The binder, an antibody Fv, covers a surface of bacterial 4-oxalocrotonate tautomerase made of largely hydrophobic strands, a neighbouring helix and loops bearing acidic side chains. Every structure and outcome here is computed, and none comes from an assay.

Target sequence: MIVYKCLVNGRIAEPARERVREGLQRINAARFGVPPESLSVEFTEVAPGLWFTAGEPSQASMVLGSVPAGTDQPSRIALMDEVARMFSEITGAPYHDVMVVAADRSGA

Starting design: VH: QVQLQQSGAEVKKPGESLKISCEASGYTFTHYWIGWVRQMPGKGLEWMGIIDPYRGRTRYSPPFQGQVTITADRSITTAYLEWSSLKASDTAMYYCARQSPIRGLNGFDPWGQGTLVTVSS VL: DIQMTQSPDSLAVSLGERATINCESSQTLSILNLDVYFLAWYQQKPGQPPKLLISWASNRASGVPDRFSGSGSGTSFTLTISSLQAEDVAVYYCQQSIFGKFTFGQGTRLEIK

Predicted complex (target, then binder):
Amino acid sequence: MIVYKCLVNGRIAEPARERVREGLQRINAARFGVPPESLSVEFTEVAPGLWFTAGEPSQASMVLGSVPAGTDQPSRIALMDEVARMFSEITGAPYHDVMVVAADRSGA
Amino acid sequence: QVQLQQSGAEVKKPGESLKISCEASGYTFTHYWIGWVRQMPGKGLEWMGIIDPYRGRTRYSPPFQGQVTITADRSITTAYLEWSSLKASDTAMYYCARQSPIRGLNGFDPWGQGTLVTVSS
Amino acid sequence: DIQMTQSPDSLAVSLGERATINCESSQTLSILNLDVYFLAWYQQKPGQPPKLLISWASNRASGVPDRFSGSGSGTSFTLTISSLQAEDVAVYYCQQSIFGKFTFGQGTRLEIK
């Protein structure tokens, strides 16, 4: 099971949550052949000022995912950029306010 | 190729001003931050500060707040580190390095080649 | 401020043997108890700038050989070189970046025994 966690700066209504979930499912299916049902998404709304980037209260939202082990660095970066663009288009958050992390899914 | 090219070595006297440069190439400058790191002779790495060239915002490590100025010029994709009045204790190697907590990396990559600054009477 | 402490300060290991370097932070390097750690490892060879080896505690950077691996969680992290090569002689630094602070460990010097 691949789990994405979205920490949203502010609020995210159910229609936008569904569109983000579908976007993450589509992107992962296209890039990694992941069946949509094997990807789940969790949303946490974080009040502005409760977390920081670069030592200041953050306007950023964060999308945390785990990709299949062995994913090369160029593919990881391309996935993170596509996720950031998709999230920005759906939520209206500026592209530069979307932080994406896609770590290896590893049992080490 | 992603590169950070720093200005050349400097030999200065206490009280002089200095501005060293870090020219970025091979990527979209405003998508990444540039940090400055000091390494005094024989010592470890010290983070000095960072600039977000998209917003023009800077943040300094407390020991360096008010001691240096970090700026960037987006039109020539260059970051700067500036002293208004150098001290002998500023003798060190200075690195610029690219950071992206937003995309791809949780760390500095790449690093510039370093600028050796020597401040002596 | 988050303190980053490496151990040992120096280490001598025979060629082909395993080297292990530890890094301890004074606070957890994760946000909201997520399994994502704001911890990086660098290699600095004599006369060269540092080079990123590991990001997010365990993700190898581009071009880093398989013998380098990172592990750990919370406040305790490890860099492992599974089979030491001569070109691995360097100083190794860990670095945290949580909450907008960028603190390096003091460094660990690795030498051939």
């Amino acid at each position: 099971m691949i789990v994405y966690k979205c920490l949203v700066n502010g609020r995210i209504a159910e229609p936008a949550r569904e569109r983000v979930r579908e976007g993450l499912q589509r992107i992962n299916a296209a890039r990694f052949g992941v069946p949509p049902e094997s990807l789940s998404v969790e949303f946490t709304e974080v009040a502005p000022g409760l977390w920081f980037t670069a030592g200041e209260p953050s306007q950023a939202s964060m999308v945390l995912g785990s990709v299949p082990a062995g994913t090369d660095q160029p593919s990881r970066i391309a996935l993170m950029d596509e996720v950031a663009r998709m999230f920005s288009e759906i939520t209206g958050a500026p592209y530069h306010d979307v932080m994406v992390v896609a770590a290896d899914r590893s049992g080490a | 190729q992603v590169q950070l090219q720093q200005s050349g070595a400097e030999v200065k006297k206490p009280g002089e001003s200095l501005k060293i440069s870090c020219e970025a190439s091979g990527y979209t400058f405003t998508h990444y931050w540039i940090g400055w790191v000091r390494q005094m002779p024989g010592k470890g790495l010290e983070w000095m500060g960072i600039i977000d060239p998209y917003r023009g915002r800077t943040r300094y490590s407390p020991p360096f707040q008010g001691q240096v100025t970090i700026t960037a010029d987006r039109s020539i994709t260059t970051a700067y580190l500036e002293w208004s009045s150098l001290k002998a204790s500023d003798t060190a190697m200075y690195y610029c390095a690219r950071q992206s907590p937003i995309r791809g990396l949780n760390g500095f990559d790449p690093w510039g080649q370093g600028t050796l600054v020597t401040v002596s009477s | 401020d988050i303190q980053m402490t490496q151990s040992p300060d120096s280490l001598a290991v025979s060629l082909g043997e395993r080297a292990t370097i530890n890094c301890e932070s004074s606070q957890t390097l994760s946000i909201l108890n997520l399994d994502v750690y704001f911890l990086a490892w660098y290699q600095q060879k004599p006369g060269q700038p540092p080079k990123l080896l590991i990001s997010w505690a365990s993700n190898r950077a581009s071009g880093v050989p398989d013998r380098f691996s990172g592990s750990g969680s919370g406040t305790s992290f490890t860099l492992t070189i599974s089979s030491l090569q001569a070109e691995d002689v360097a100083v190794y630094y860990c670095q945290q970046s949580i909450f907008g602070k960028f603190t390096f460990g003091q460094g660990t010097r690795l030498e051939i025994k």

Binder residues are marked HC (heavy chain) or LC (light chain), and unmarked residues are the target's. Numbering is sequential along each chain. Each variant is compared with the parent, the best design so far.

HC p.Arg59Val with LC p.Gly100Leu leaves predicted binding about the same. HC Val59 still touches Ala54 but loses the arginine's hydrogen bond to that residue's backbone, while LC Leu100 settles against Thr53 and Ala54. The loss and gain may cancel, and the parent stays.

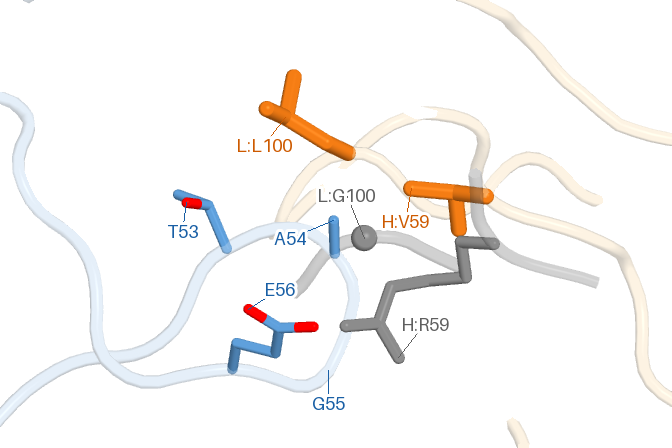
HC p.Arg59Val and LC p.Gly100Leu beside Thr53 to Glu56, with old side chains gray, new ones orange and target residues blue. The close-ups each come from a single predicted structure, whose polar contacts are dashed; only those that persist from model to model count as bonds in the text.

LC p.Val36Lys with LC p.Phe99Ile is expected to hurt. In the parent, LC Val36 grazes Val101, and LC Phe99 grazes Phe52 and Gly55. The variant cannot be placed reliably on the target, so contacts do not explain the result. Neither swap is kept.

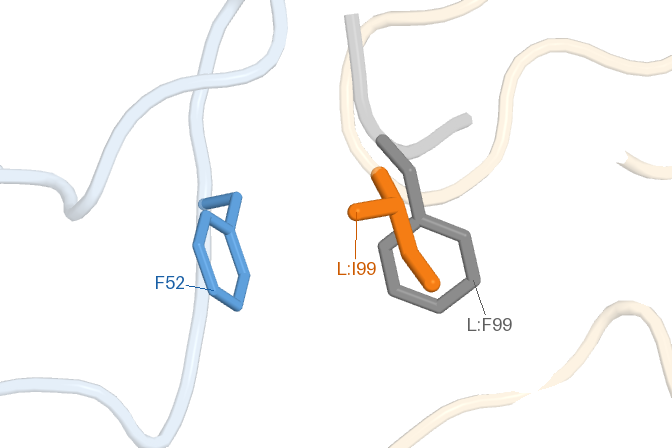
LC p.Phe99Ile near Phe52.

HC p.Ile102Pro makes the design more likely to bind, by the model. A main-chain hydrogen bond with Val100 gives way to packing against Ile77 in the helix, and LC Asn59 gains contact with Ala103 and Asp104. The proline ring may hold CDR-H3 in a shape that suits this hydrophobic spot. This variant becomes the parent.

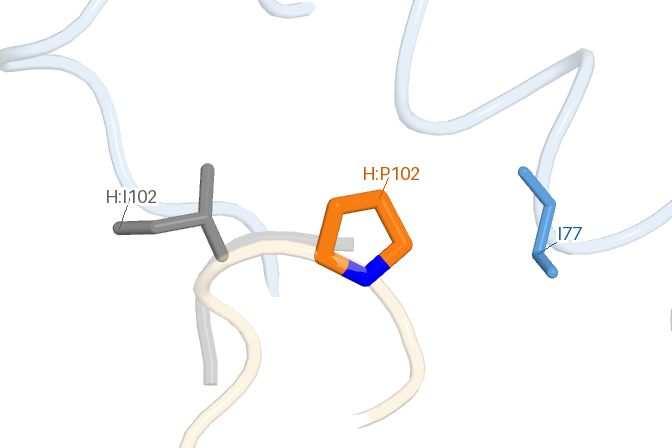
HC p.Ile102Pro beside Ile77, with the old binder laid onto the new pose.

LC p.Leu34Gln and LC p.Ser62Asp together are expected to help, and both carry forward. LC Gln34 keeps the leucine's packing on Lys5 and Leu64 and adds hydrogen bonds to the backbone of Val3 and Leu64. Where serine only brushes Gln73, LC Asp62 rests against it and bonds to its backbone. Both seem to satisfy exposed main-chain groups, though this variant cannot apportion the credit.

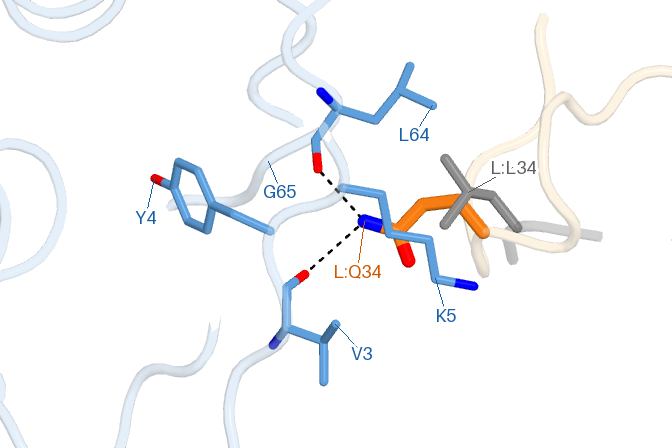
LC p.Leu34Gln among Val3, Lys5 and Leu64.

With LC p.Asn59Glu, the design is far less likely to bind, by the model. The asparagine lies against Ala103 and Asp104 and bonds to the Asp104 backbone. Glutamate loses these contacts and brings its negative charge close to that of Asp104. Repulsion probably compounds the missing bond, and the swap is dropped.

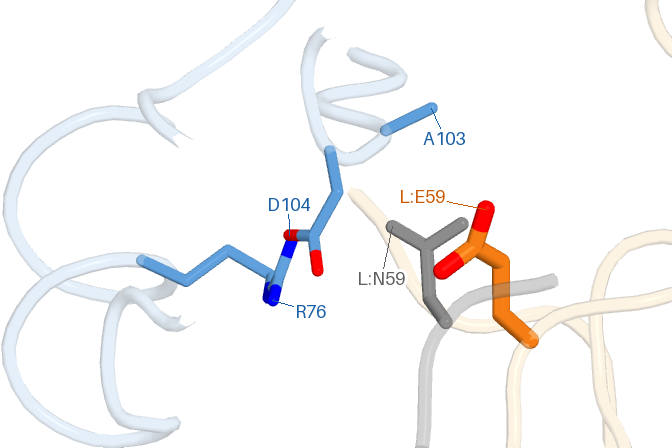
LC p.Asn59Glu with Arg76, Ala103 and Asp104.

HC p.Pro101Gln plus LC p.Leu32Asp makes little predicted difference, so the parent stands. Either residue at HC 101 touches Met80. LC Asp32 forms a salt bridge with Lys5 and a hydrogen bond to Thr44, but gives up the leucine's Leu64 contact and main-chain bond to Lys5. The polar gains may merely repay those losses.

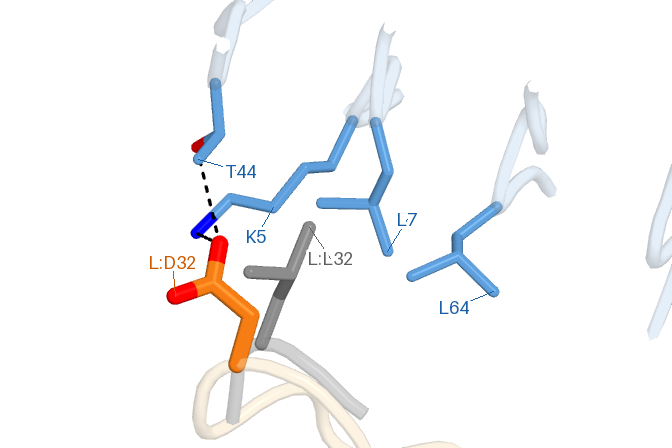
LC p.Leu32Asp among Lys5, Leu7, Thr44 and Leu64.

Combining HC p.Ser100Pro with LC p.Asp62Thr is expected to hurt badly. Both original residues hydrogen-bond to Gln73, whereas the proline has no lasting target contact and the threonine hardly reaches Gln73. HC Pro101 and HC Pro102 also come off Met80 and Ile77, suggesting a loosened hold on the helix. The pair is discarded.

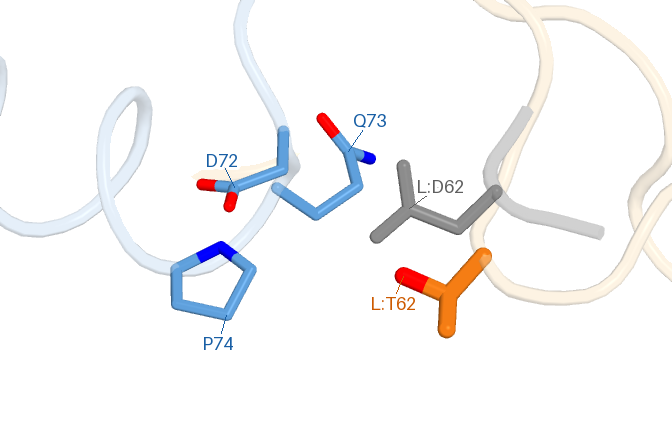
LC p.Asp62Thr beside Asp72, Gln73 and Pro74.

The variant with LC p.Leu32Phe and LC p.Asn59Thr is more likely to bind, by the model, and becomes the parent. LC Phe32 keeps Leu7 and exchanges Lys5, Thr44 and Leu64 for Val46 and Trp51, a plausible home for an aromatic ring. LC Thr59 preserves the bond to the Asp104 backbone. Meanwhile, LC Gln34 trades its bonds to the target backbone for hydrogen bonding with Lys5. Neither swap is tested alone.

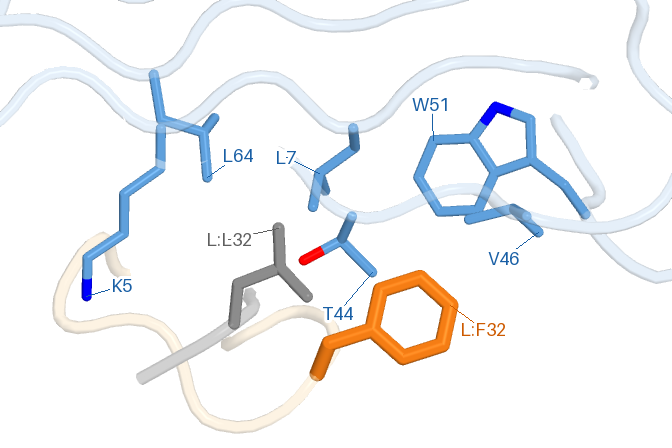
LC p.Leu32Phe with Lys5, Leu7, Val46 and Trp51.

LC p.Lys101Thr is expected neither to help nor to hurt, and is not kept. The lysine touches Ala54, while the threonine makes no consistent contact, so that packing appears to matter little.

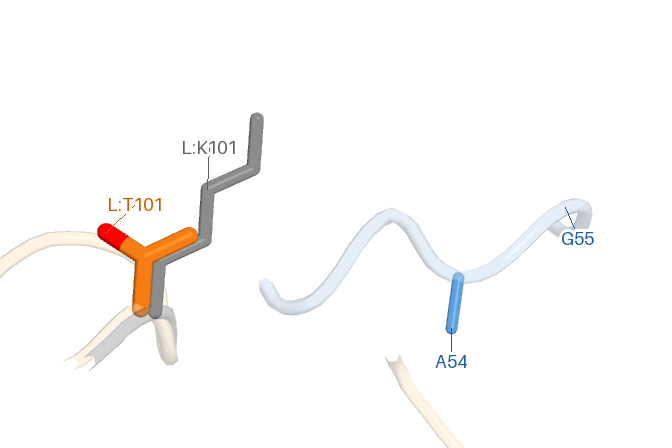
LC p.Lys101Thr near Ala54 and Gly55.

HC p.Arg55Tyr with LC p.Thr59His leaves the design much less likely to bind, by the model. HC Tyr55 lies against His96 and Asp97 but replaces the salt bridge to Asp97 with a hydrogen bond. LC His59 bonds to Arg76 instead of the Asp104 backbone. Either loss could be responsible, and the parent is unchanged.

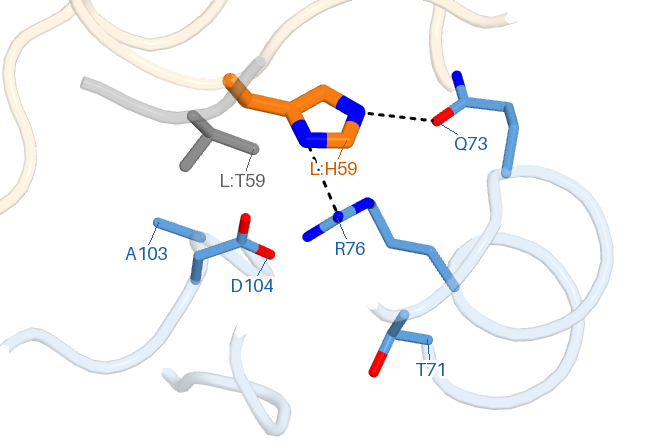
LC p.Thr59His with Arg76, Ala103 and Asp104.

LC p.Asp62Ser, a return to the starting residue, is expected to hurt. Aspartate sits against Asp72 and Gln73 and bonds to the Gln73 backbone, whereas serine only skims both. A carboxylate may suit the free backbone amides at the start of this helix. This lone swap shows that LC Asp62 contributes in its own right, and it stays.

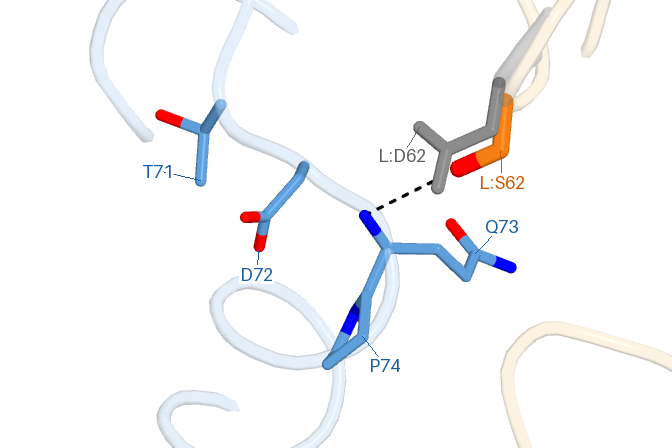
LC p.Asp62Ser beside Thr71 to Pro74.

HC p.Tyr54Gln plus HC p.Gly104Phe is expected to hurt greatly and is set aside. HC 54 still touches His96. HC Phe104 presses on Met99 and Val100, where glycine scarcely meets Val100, but HC Pro102 loses Ile77 and HC Arg103 loses its bond to the Val98 backbone. The added bulk may distort CDR-H3, though the missing tyrosine ring could also matter.

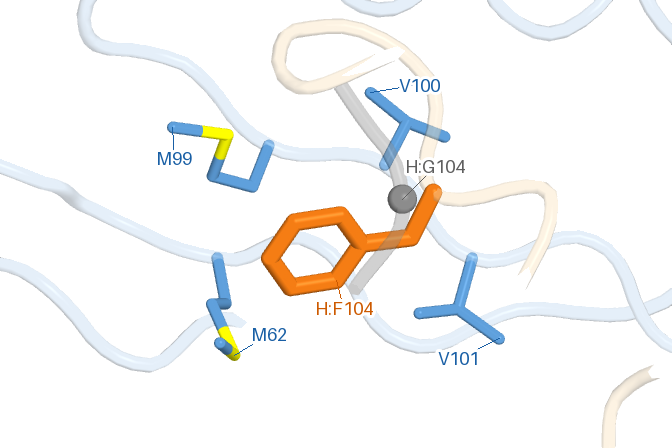
HC p.Gly104Phe with Met62, Met99, Val100 and Val101.

Given HC p.Tyr54Leu and LC p.Val36Ala, the model finds binding far less likely, and neither is retained. Leucine keeps the His96 contact, but HC His31 slips off Tyr95 and HC Arg103 off His96. Alanine gives up most of the valine's packing on Val101. Smaller side chains may underfill either site.

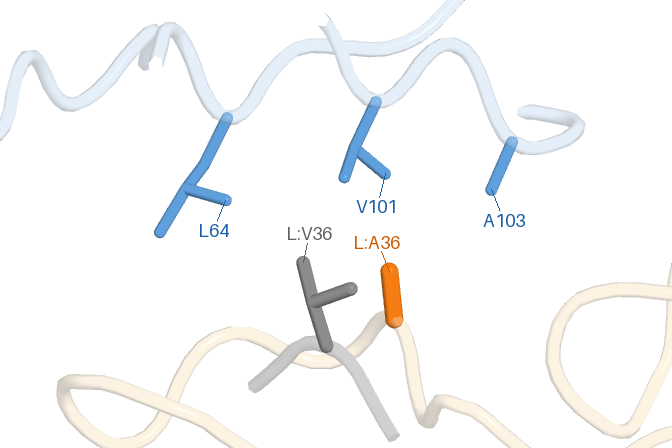
LC p.Val36Ala near Leu64, Val101 and Ala103.

HC p.Arg103Asn with LC p.Trp56Ile is expected to hurt severely. Asparagine retains the Met99 contact and the bond to the Val98 backbone, but not the arginine's hold on Tyr95, His96 and Val100. Isoleucine covers Val101 and Ala103 but misses Met80 and Ala102, which the broad tryptophan ring also spans. Lost reach is a likely cause, and the parent remains.

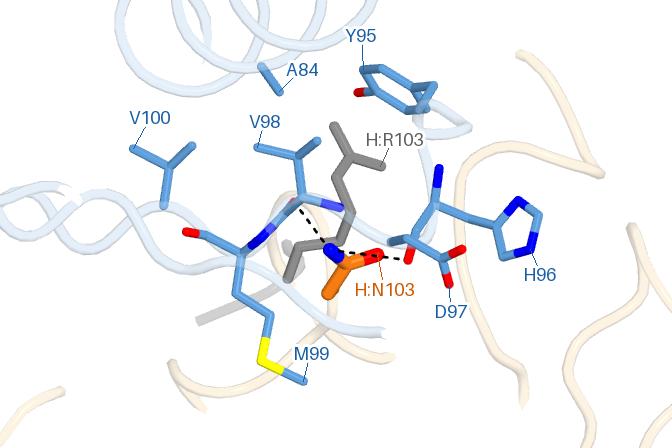
HC p.Arg103Asn with Ala84 and Tyr95 to Val100.

HC p.Gln99Asp and HC p.Pro101Ser yield a variant more likely to bind, by the model, and both are kept. HC Ser101 touches Ile77 as well as the proline's partner Met80, and the HC Ser100 backbone gains a bond to Gln73. HC Arg103 shifts its Tyr95 bond to that residue's backbone and loses its bond with Val100. Neither residue at HC 99 stays in contact with the target, so any effect there is presumably indirect.

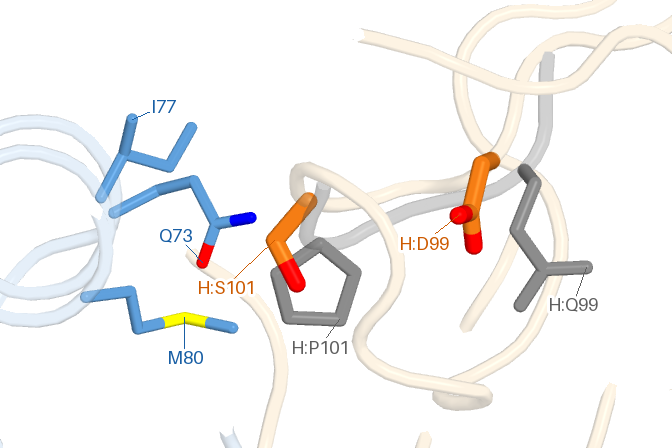
HC p.Pro101Ser and HC p.Gln99Asp with Gln73, Ile77 and Met80.

LC p.Gln34Phe with LC p.Thr59His is expected to hurt considerably and is not adopted. LC Phe34 adds packing on Gly65 but forfeits the hydrogen bond to Lys5. LC His59 bonds to Arg76 and Asp104, yet lacks the threonine's bond to the Asp104 backbone. HC Ser100 also loses a bond to Gln73. The new contacts apparently cannot replace these particular hydrogen bonds.

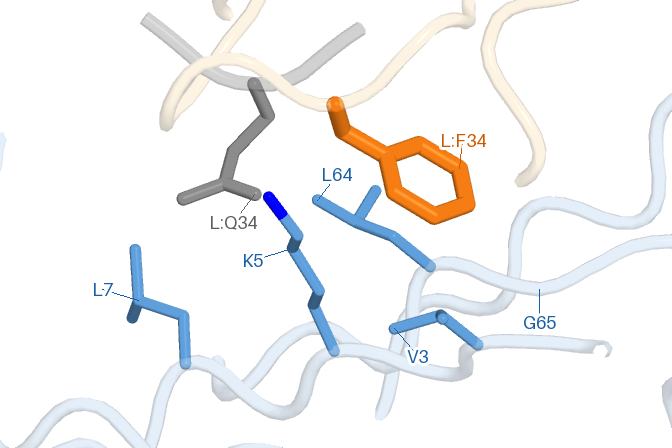
LC p.Gln34Phe among Lys5, Leu64 and Gly65.

The best design overall carries HC p.Gln99Asp, HC p.Pro101Ser, HC p.Ile102Pro, LC p.Leu32Phe, LC p.Leu34Gln, LC p.Asn59Thr and LC p.Ser62Asp. By the model, it is far more likely to bind than the starting design, and its interface is confidently predicted.

Final design: VH: QVQLQQSGAEVKKPGESLKISCEASGYTFTHYWIGWVRQMPGKGLEWMGIIDPYRGRTRYSPPFQGQVTITADRSITTAYLEWSSLKASDTAMYYCARDSSPRGLNGFDPWGQGTLVTVSS VL: DIQMTQSPDSLAVSLGERATINCESSQTLSIFNQDVYFLAWYQQKPGQPPKLLISWASTRADGVPDRFSGSGSGTSFTLTISSLQAEDVAVYYCQQSIFGKFTFGQGTRLEIK

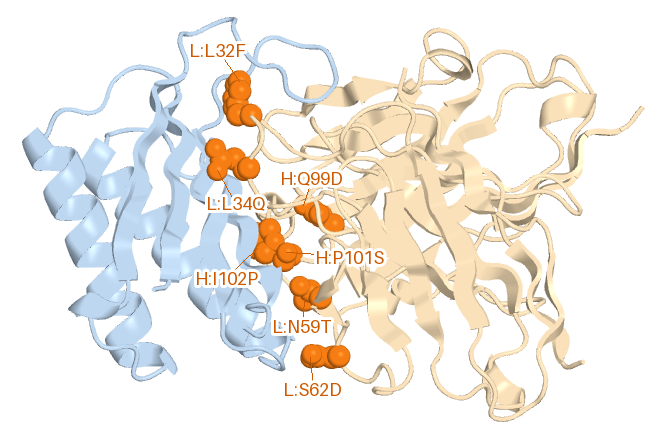
The final complex, with the target pale blue, the binder pale orange and side chains that differ from the start as orange spheres.

The predictions favor a binder that covers the hydrophobic surface and hydrogen-bonds to exposed backbone around it. Single swaps give the clearest support: proline at HC 102 against Ile77, aspartate at LC 62 by Gln73, and no glutamate at LC 59, where a small, neutral asparagine or threonine bonds to the Asp104 backbone.

Paired swaps suggest, less firmly, an aromatic ring at LC 32 by Leu7 and Val46, glutamine at LC 34 by Lys5, serines at HC 100 and HC 101 along the helix, and aspartate at HC 99. They also favor keeping LC Trp56 and LC Val36 over Val101, HC Tyr54 on His96, HC Arg55 paired with Asp97, and the long HC Arg103 across Tyr95 to Met99. They count against histidine at LC 59, bulk at HC 104, and changes that loosen the hold on Gln73.